# Changing a nanobody's interface with the toxin RelE

The target is the addiction module toxin RelE from Bacteroidota: MSYNVFVVPQFKKELKKLAKKYPSIKDDFTAFIKTIELNPKQGISLGNNCYKVRIAIQSKGKGKRGGARIITHFLVDKATVFLLSIYDKSSKNNLSKQELIELLKDIPD

The starting nanobody, numbered sequentially rather than by an antibody scheme: QVQLVESGGALVQPGGSLRLSCAASGFTFSEGQFRWYRQAPGKEREWVAGMLLQVSVASYEDSVKGRFTISRDDARNTVYLQMNSLKPEDTAVYYCNVAYGGSYWGQGTQVTVSS

The two are predicted to dock like this:
Amino acid sequence: MSYNVFVVPQFKKELKKLAKKYPSIKDDFTAFIKTIELNPKQGISLGNNCYKVRIAIQSKGKGKRGGARIITHFLVDKATVFLLSIYDKSSKNNLSKQELIELLKDIPD
Amino acid sequence: QVQLVESGGALVQPGGSLRLSCAASGFTFSEGQFRWYRQAPGKEREWVAGMLLQVSVASYEDSVKGRFTISRDDARNTVYLQMNSLKPEDTAVYYCNVAYGGSYWGQGTQVTVSS
Repeated sequence: MSYNVFVVPQFKKELKKLAKKYPSIKDDFTAFIKTIELNPKQGISLGNNCYKVRIAIQSKGKGKRGGARIITHFLVDKATVFLLSIYDKSSKNNLSKQELIELLKDIPD
Repeated sequence: QVQLVESGGALVQPGGSLRLSCAASGFTFSEGQFRWYRQAPGKEREWVAGMLLQVSVASYEDSVKGRFTISRDDARNTVYLQMNSLKPEDTAVYYCNVAYGGSYWGQGTQVTVSS
């Protein structure tokens, strides 16, 4: 079963910013979409049905550890994975609980 | 109520082109995650292409990459599949699918590639 994917406004803005910096990001993100549709709970659990997923940025050449992070939320009732944030590891390594709570406010009711 | 109606299937010669349409209604079109599937006789339905409309990200199964292009027309709430350089192995019923809170299917449109 394939799950729905929904992109919140903050994620969209962050993706556009990364696309300017890394030429491969559109392809890297497309590959991620294929995987998250089938496995909505992939990555490291952050609590609150949220996950941190590591993806490689091909034009960066650092593998998954040196690539980007995507913060997701899986809402079972809607069979939907919400993409909340995407960021380069070099600009942020860990997400605080307060930051996660703020991101969850972007999910449509 | 979510509805999808495919059209544009036809009989064409190898090397020819077709454009399939998937007209959508009953939901916010730009929030849909659209997919094209196909099913040949005696085979399982297989994914062909998809588009996450919110960010206009399209993806393709390897055997159609470079030959097929998925696109959108927001004014008509329609997703297209432009199929070029058609081969006999592209013969199938093509289905449109959208993910929007649930999974919804059209009726299918027959594409036949034969001399």

All structures and binding outcomes here are computational predictions, and none has been measured.

## 1. G101L + G102N

G101L + G102N, in CDR3, is predicted to improve binding over the starting design. Both glycines graze target N4, and G101 also brushes target K78. Afterwards L101 lies lightly against target K78 and P108, while N102 has no consistent partner. Leucine may add some nonpolar contact, or replacing two glycines may stiffen the loop, but neither change is tested alone. This mutant becomes the parent.

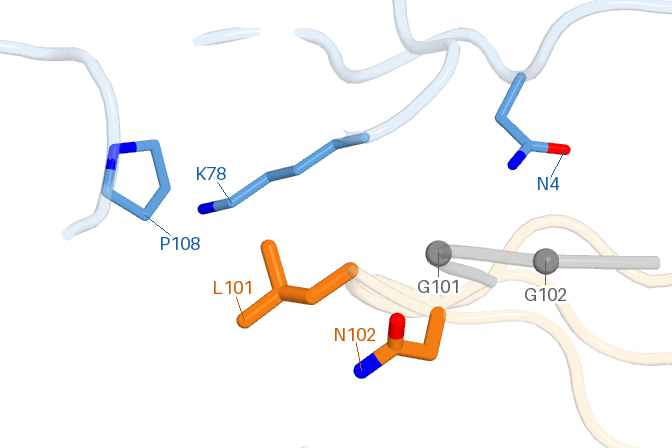
G101L + G102N near target N4, K78 and P108, with old side chains gray, new ones orange and target residues blue. Here and below, any dashes link polar atoms that lie close in one sampled model; the description keeps to bonds found in a majority of the models.

## 2. R35E + A99G

Combining R35E in CDR1 with A99G in CDR3 gives a mutant that underperforms in silico. The parent's R35 hydrogen-bonds to target N4 and the backbone of target Y3, while A99 rests on target N4. The mutant docks differently, with target K12 forming a salt bridge to E35 and a hydrogen bond to the G99 backbone. These bonds apparently do not make up for the original arrangement, and the parent stays.

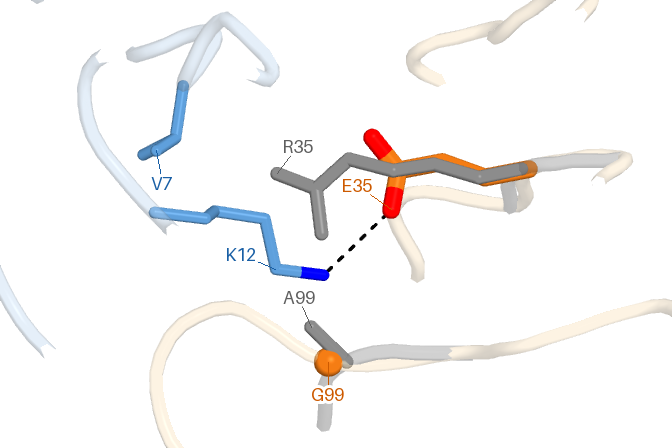
R35E + A99G near target V7 and K12, with the parent overlaid on the new pose.

## 3. V55I + S56A

The modelled interface deteriorates sharply with V55I + S56A in CDR2. V55 sits against a hydrophobic patch made of target V7, L15 and F29, and isoleucine keeps those contacts while reaching target K12. However, the backbone hydrogen bond from binder position 56 to target K26 disappears, and binder L52 comes off target V5. The extra bulk may displace the loop, though the loss of serine could also contribute.

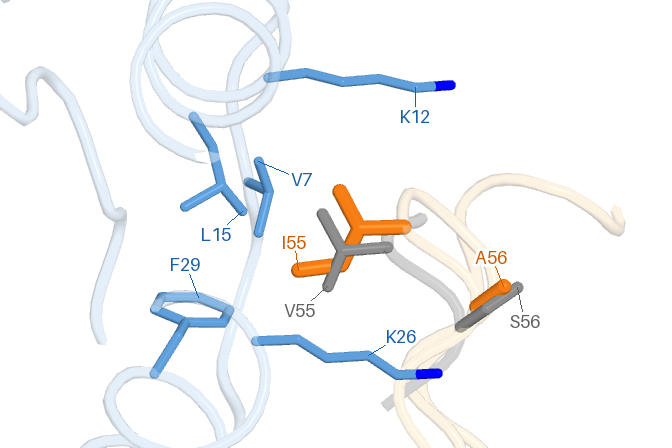
V55I + S56A with target V7, K12, L15, K26 and F29.

## 4. Q33S + V55W

Q33S + V55W is expected to reduce affinity greatly. In the parent's CDR1, Q33 hydrogen-bonds to target E37 and the backbone of target V5. The mutant binds in another pose, where the S33 backbone bonds to target N48 and W55 lies against target G47 and K97, having left the hydrophobic patch. Serine is probably too short for glutamine's bonds, and tryptophan too large for valine's place.

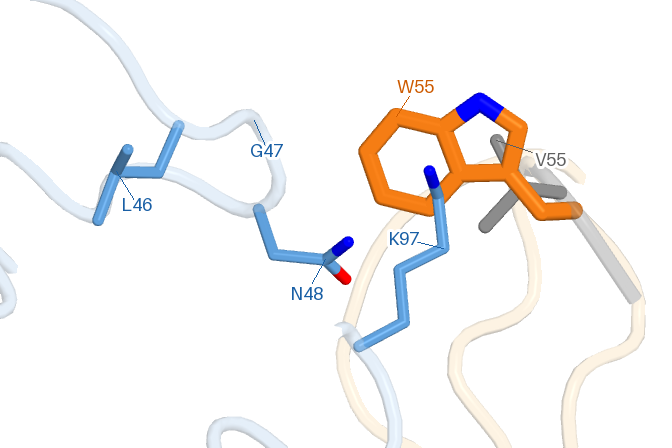
V55W near target L46, G47, N48 and K97, with the parent overlaid on the new pose.

## 5. S56D + L101Y

With S56D in CDR2 and L101Y in CDR3, the mutant underperforms the parent in silico. Y101 settles against target K78, F82 and P108, making fuller contact than leucine does. D56 only skims target K26, whose hydrogen bond passes from the binder backbone at 56 to that at 55. An acid near a lysine and a well-seated ring both look attractive, so the contacts do not readily explain the loss.

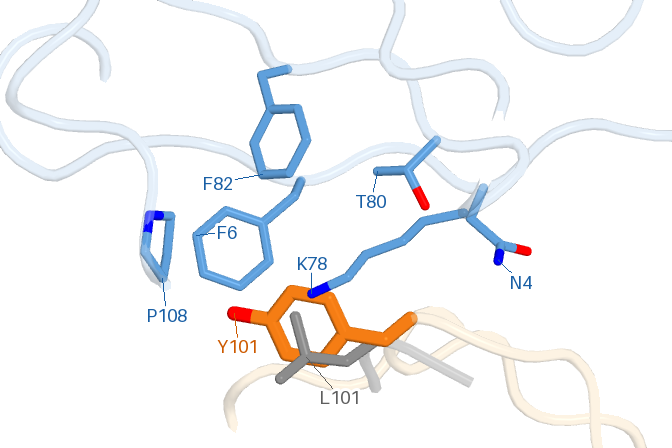
L101Y among target N4, F6, K78, T80, F82 and P108.

## 6. Q54G + Y100R

Q54G + Y100R is predicted to impair binding severely, and the mutant cannot be placed reliably on the target. In CDR2, Q54 lies against target F6 and V7, hydrogen-bonds to the V7 backbone and uses its own backbone to bond to target K12. Glycine removes that side chain and probably loosens the loop. Y100 in CDR3 has no lasting target contact, making Q54G the likelier cause, although the arginine is not tested separately.

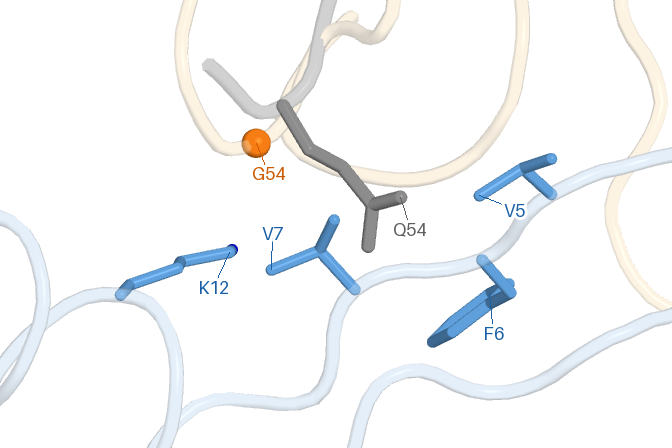
Q54G beside target V5, F6, V7 and K12.

## 7. R35E

R35E alone underperforms by a wide margin in silico, and no dependable complex emerges. Arginine reaches target N4 and the backbone of target Y3 with a long side chain rich in hydrogen-bond donors. Glutamate is shorter, cannot donate those bonds and brings negative charge near target E37, all of which plausibly count against it.

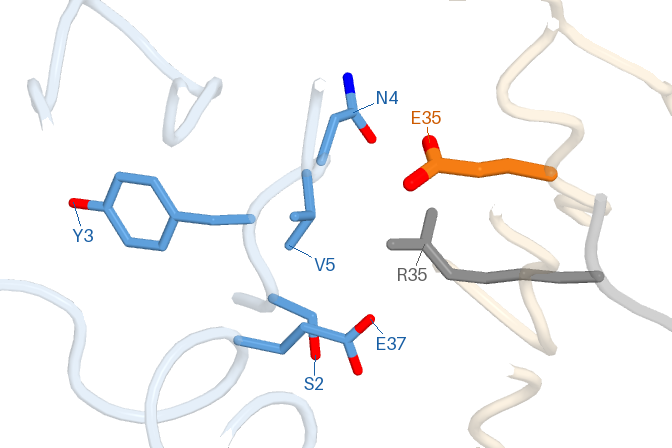
R35E with target S2, Y3, N4, V5 and E37.

## 8. A58I + S59T

The modelled interface improves with A58I + S59T, at the end of CDR2. I58 only grazes target T30, as alanine does, but T59 rests against target K34 where serine hardly reaches it. Binder V57 also gains contact with target I33. Threonine's added methyl group may suit the nonpolar stem of the lysine and help seat the loop along this helix, though the credit belongs to the pair. Both changes enter the parent.

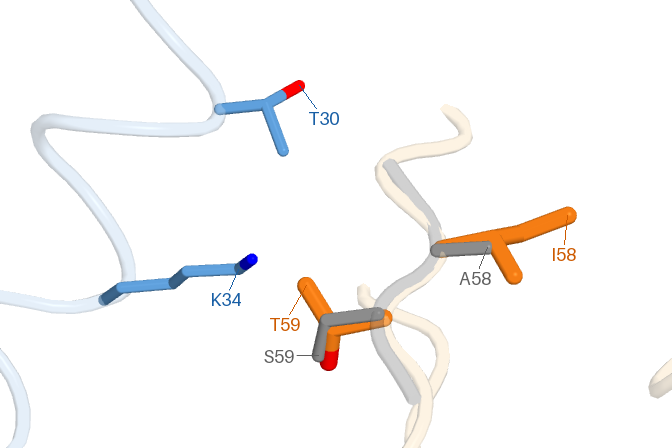
A58I + S59T beside target T30 and K34.

## 9. L101Y

On the updated parent, L101Y is expected to reduce affinity. L101 now rests on target P108, and tyrosine keeps that contact while adding target F6. As in mutant 5, the ring touches more of the target without a better result, and here it is the only change. The contacts leave the cause unclear, though a rigid ring with a polar tip may be harder to accommodate. Leucine stays.

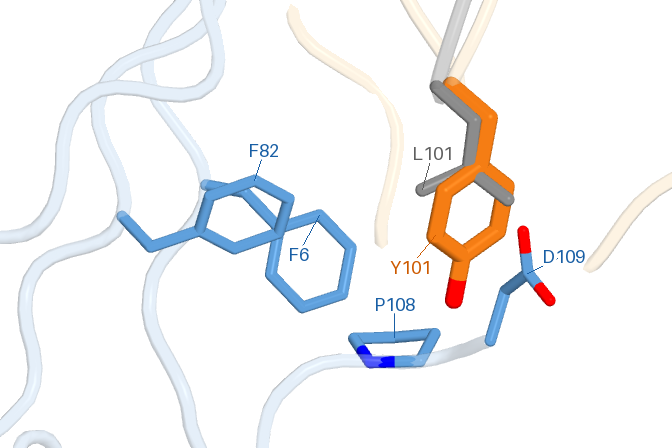
L101Y near target F6, F82, P108 and D109.

## 10. T59K + A99S

Predicted binding is badly impaired by T59K + A99S, which leaves the docking uncertain. In the parent, T59 leans on target K34 and A99 on target N4. Lysine at 59 would put two positive charges together, while serine at 99 adds a hydroxyl where space may be limited. Repulsion is a reasonable guess, but the two effects cannot be separated.

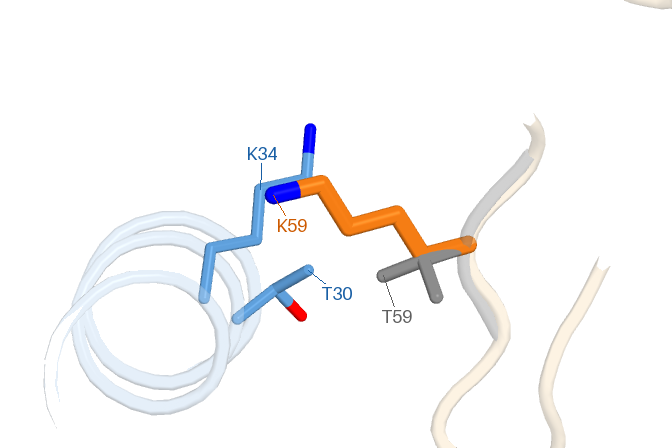
T59K near target T30 and K34, with the mutant overlaid on the parent's pose.

## 11. R35I + L52S

R35I + L52S strongly underperforms in silico and yields no trustworthy pose. In this parent, R35 forms a salt bridge with target E37 on top of its hydrogen bonds to target Y3 and N4, and an isoleucine side chain can supply none of these. In CDR2, serine replaces the leucine that covers target V5. The pair probably mismatches both sites, putting a nonpolar group at a polar one and the reverse.

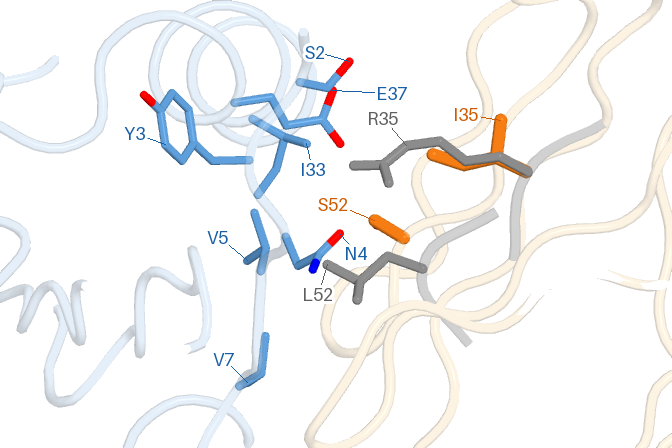
R35I + L52S overlaid on the parent's pose, near target Y3, N4, V5, V7, I33 and E37.

## 12. Q33S + Q54G

A large reduction in affinity is expected from Q33S + Q54G, for which no convincing complex is found. The two glutamines hydrogen-bond to the backbone of one target strand, Q33 at V5 and Q54 at V7. Their amides suit exposed backbone because they can both donate and accept, and shortening both side chains presumably releases the strand. Each change has also fared poorly with another partner, though neither is tested alone.

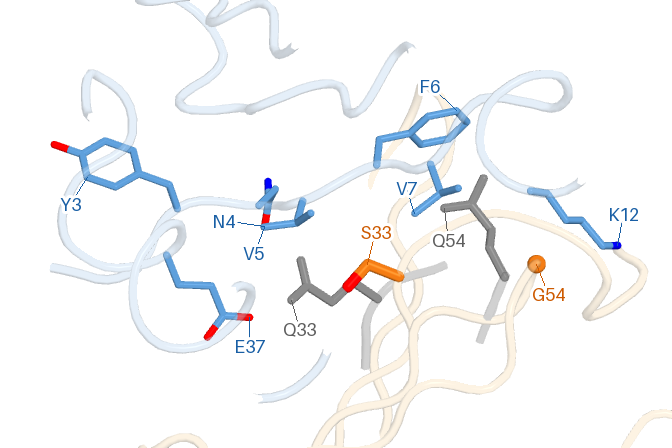
Q33S + Q54G along target Y3 to V7, with target K12 and E37.

## 13. V55W + S103Q

V55W + S103Q is predicted to impair binding. This time W55 stays on the patch of target V7, L15 and F29 and also meets target K12, but the pose changes and the backbone bond from position 55 to target K26 is lost. In CDR3, Q103 lies on target F6, whereas serine brushes target N4. The nanobody may have to shift to make room for the indole ring.

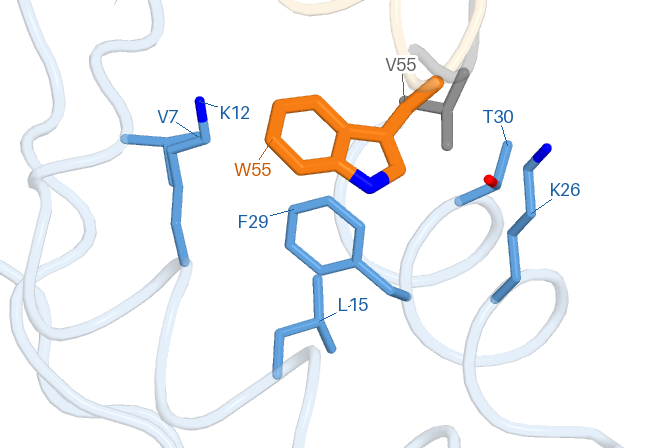
V55W among target V7, K12, L15, K26, F29 and T30, with the parent overlaid on the new pose.

## 14. R35E + L52A

With R35E + L52A, the modelled interface deteriorates so far that no pose is credible. Glutamate would face target E37 with a like charge in place of a salt bridge, and alanine lacks leucine's reach toward target V5. Since R35E alone is already very damaging in mutant 7, this result says little about L52A.

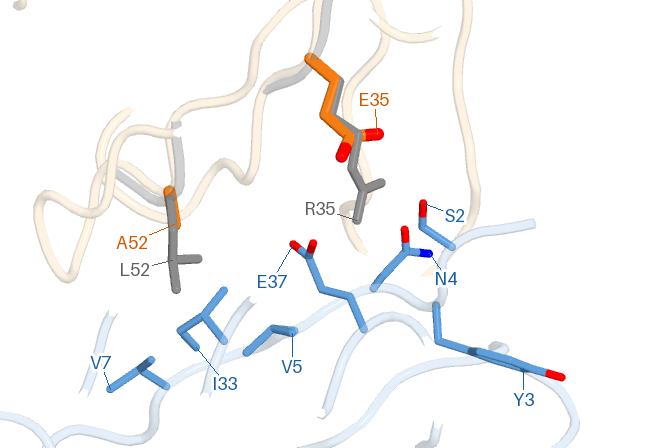
R35E + L52A overlaid on the parent's pose, near target Y3, N4, V5, V7, I33 and E37.

## 15. L52T + S103I

L52T + S103I is expected to cut affinity substantially, and its placement on the target is unresolved. Threonine is shorter and more polar than leucine, so it probably covers target V5 poorly. Isoleucine puts a bulky nonpolar group where S103 lightly touches the polar target N4. Either change could be responsible.

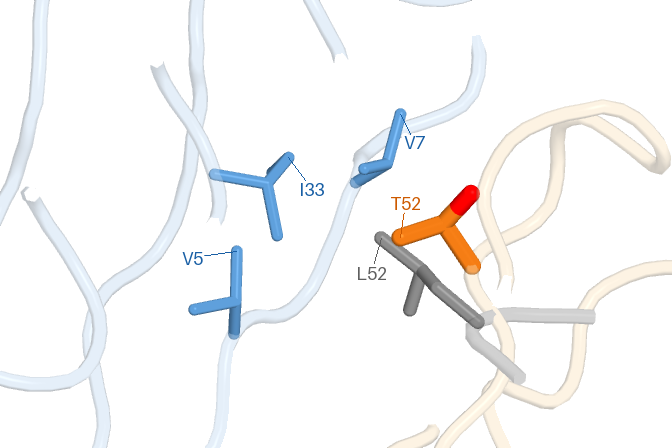
L52T beside target V5, V7 and I33.

## 16. R35E

R35E, now on the parent carrying I58 and T59, again underperforms heavily in silico. There is no reliable bound model once arginine's bonds to target Y3, N4 and E37 are taken away. The improved CDR2 evidently cannot compensate for reversing this charge.

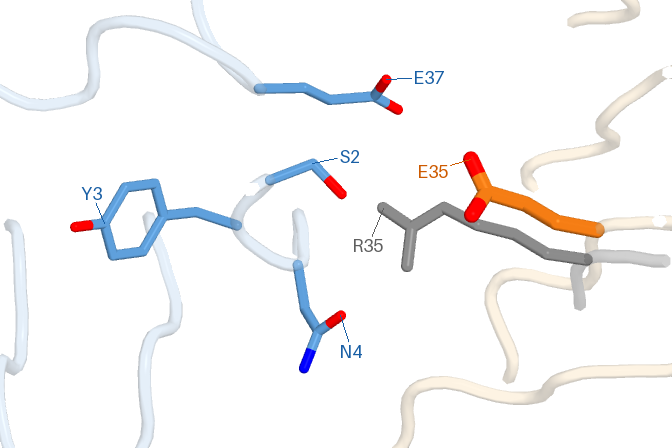
R35E with target S2, Y3, N4 and E37.

## 17. V55L

V55L is predicted to impair binding severely. Leucine contacts the same target V7, L15 and F29 as valine, but the backbone hydrogen bond to target K26 is gone. A single extra carbon may be enough to push CDR2 out of position. That reading fits the isoleucine and tryptophan mutants too, and here no second change shares the blame.

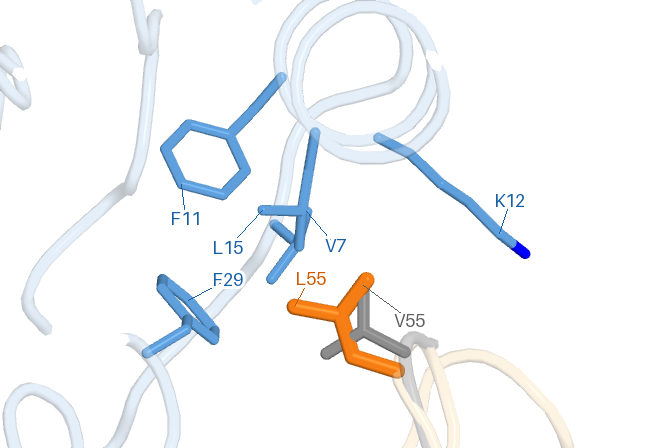
V55L among target V7, F11, K12, L15 and F29.

## 18. V57H + N102Y

The modelled interface deteriorates greatly under V57H + N102Y. V57 in CDR2 lies on the target helix at F29, T30 and I33, and histidine keeps only the last two. Binder V55 also loses target V7, and T59 loses target K34. Y102 in CDR3 makes firmer contact with target K78 than asparagine does, but the losses along CDR2 suggest that the larger, more polar histidine unseats that loop.

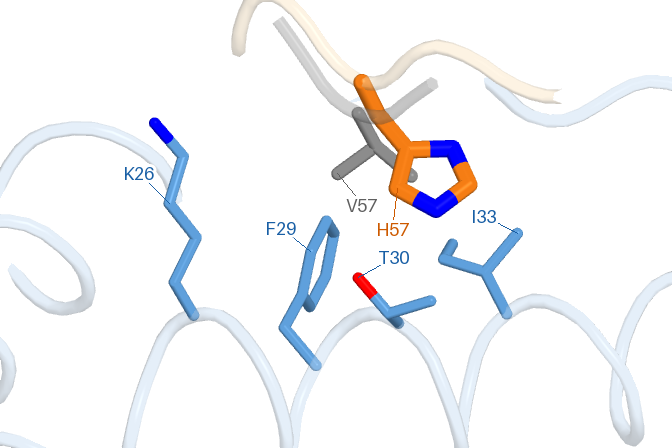
V57H beside target K26, F29, T30 and I33.

## 19. A99G

A99G alone is expected to enhance affinity. Glycine makes only slight contact with target N4, where alanine sits against it, but N4 gains hydrogen bonds from binder S103 and the backbone of binder N102. L101 meanwhile leaves target P108. Removing the methyl group seems to give CDR3 the room or flexibility to settle around the asparagine, which also points to R35E as the problem in mutant 2. The change is kept.

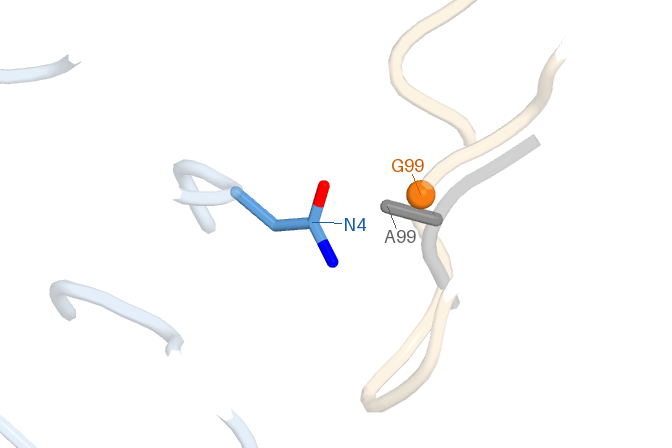
A99G beside target N4.

## The resulting design and what the predictions favor

The best design is mutant 19, which carries A58I + S59T + A99G + G101L + G102N. It far outperforms the starting nanobody in silico, and its interface is modelled with confidence.

Its sequence is: QVQLVESGGALVQPGGSLRLSCAASGFTFSEGQFRWYRQAPGKEREWVAGMLLQVSVITYEDSVKGRFTISRDDARNTVYLQMNSLKPEDTAVYYCNVGYLNSYWGQGTQVTVSS

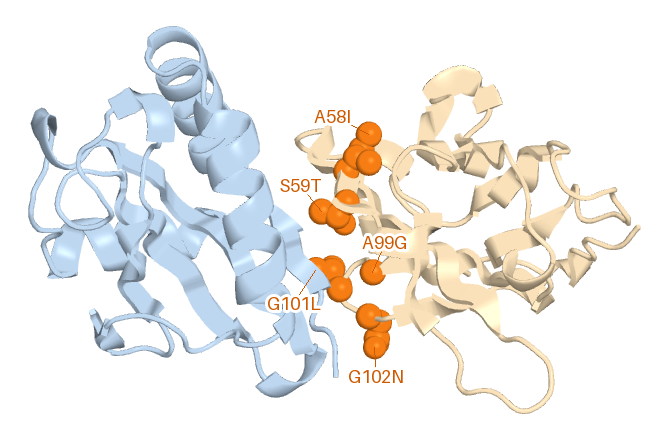
The final complex, with the target pale blue, the binder pale orange and side chains that differ from the start as orange spheres.

The predictions favor long polar side chains that hydrogen-bond along the target's N-terminal backbone, with binder R35 at target Y3, Q33 at target V5 and Q54 at target V7. R35 and Q33 also engage target E37, and the case for arginine is the firmest because it is replaced on its own. Beside these bonds, binder L52 covers target V5 and binder E31 rests on target F6.

Against the target's helices, compact branched side chains are preferred. Valine at 55 fits target V7, L15 and F29, valine at 57 fits target F29, T30 and I33, and threonine at 59, introduced with I58, meets target K34. In CDR3, the favored arrangement has glycine at 99, N102 and S103 bonding to target N4, and leucine at 101, which ends up against target F6 and F82.

The models argue most directly against an acid at binder position 35, a side chain larger than valine at 55 and tyrosine at 101. Paired changes also caution against shortening Q33, L52 or Q54, and against histidine at 57 or lysine at 59. Added bulk that touches more of this target often lowers predicted affinity, particularly when a backbone hydrogen bond is lost along the way.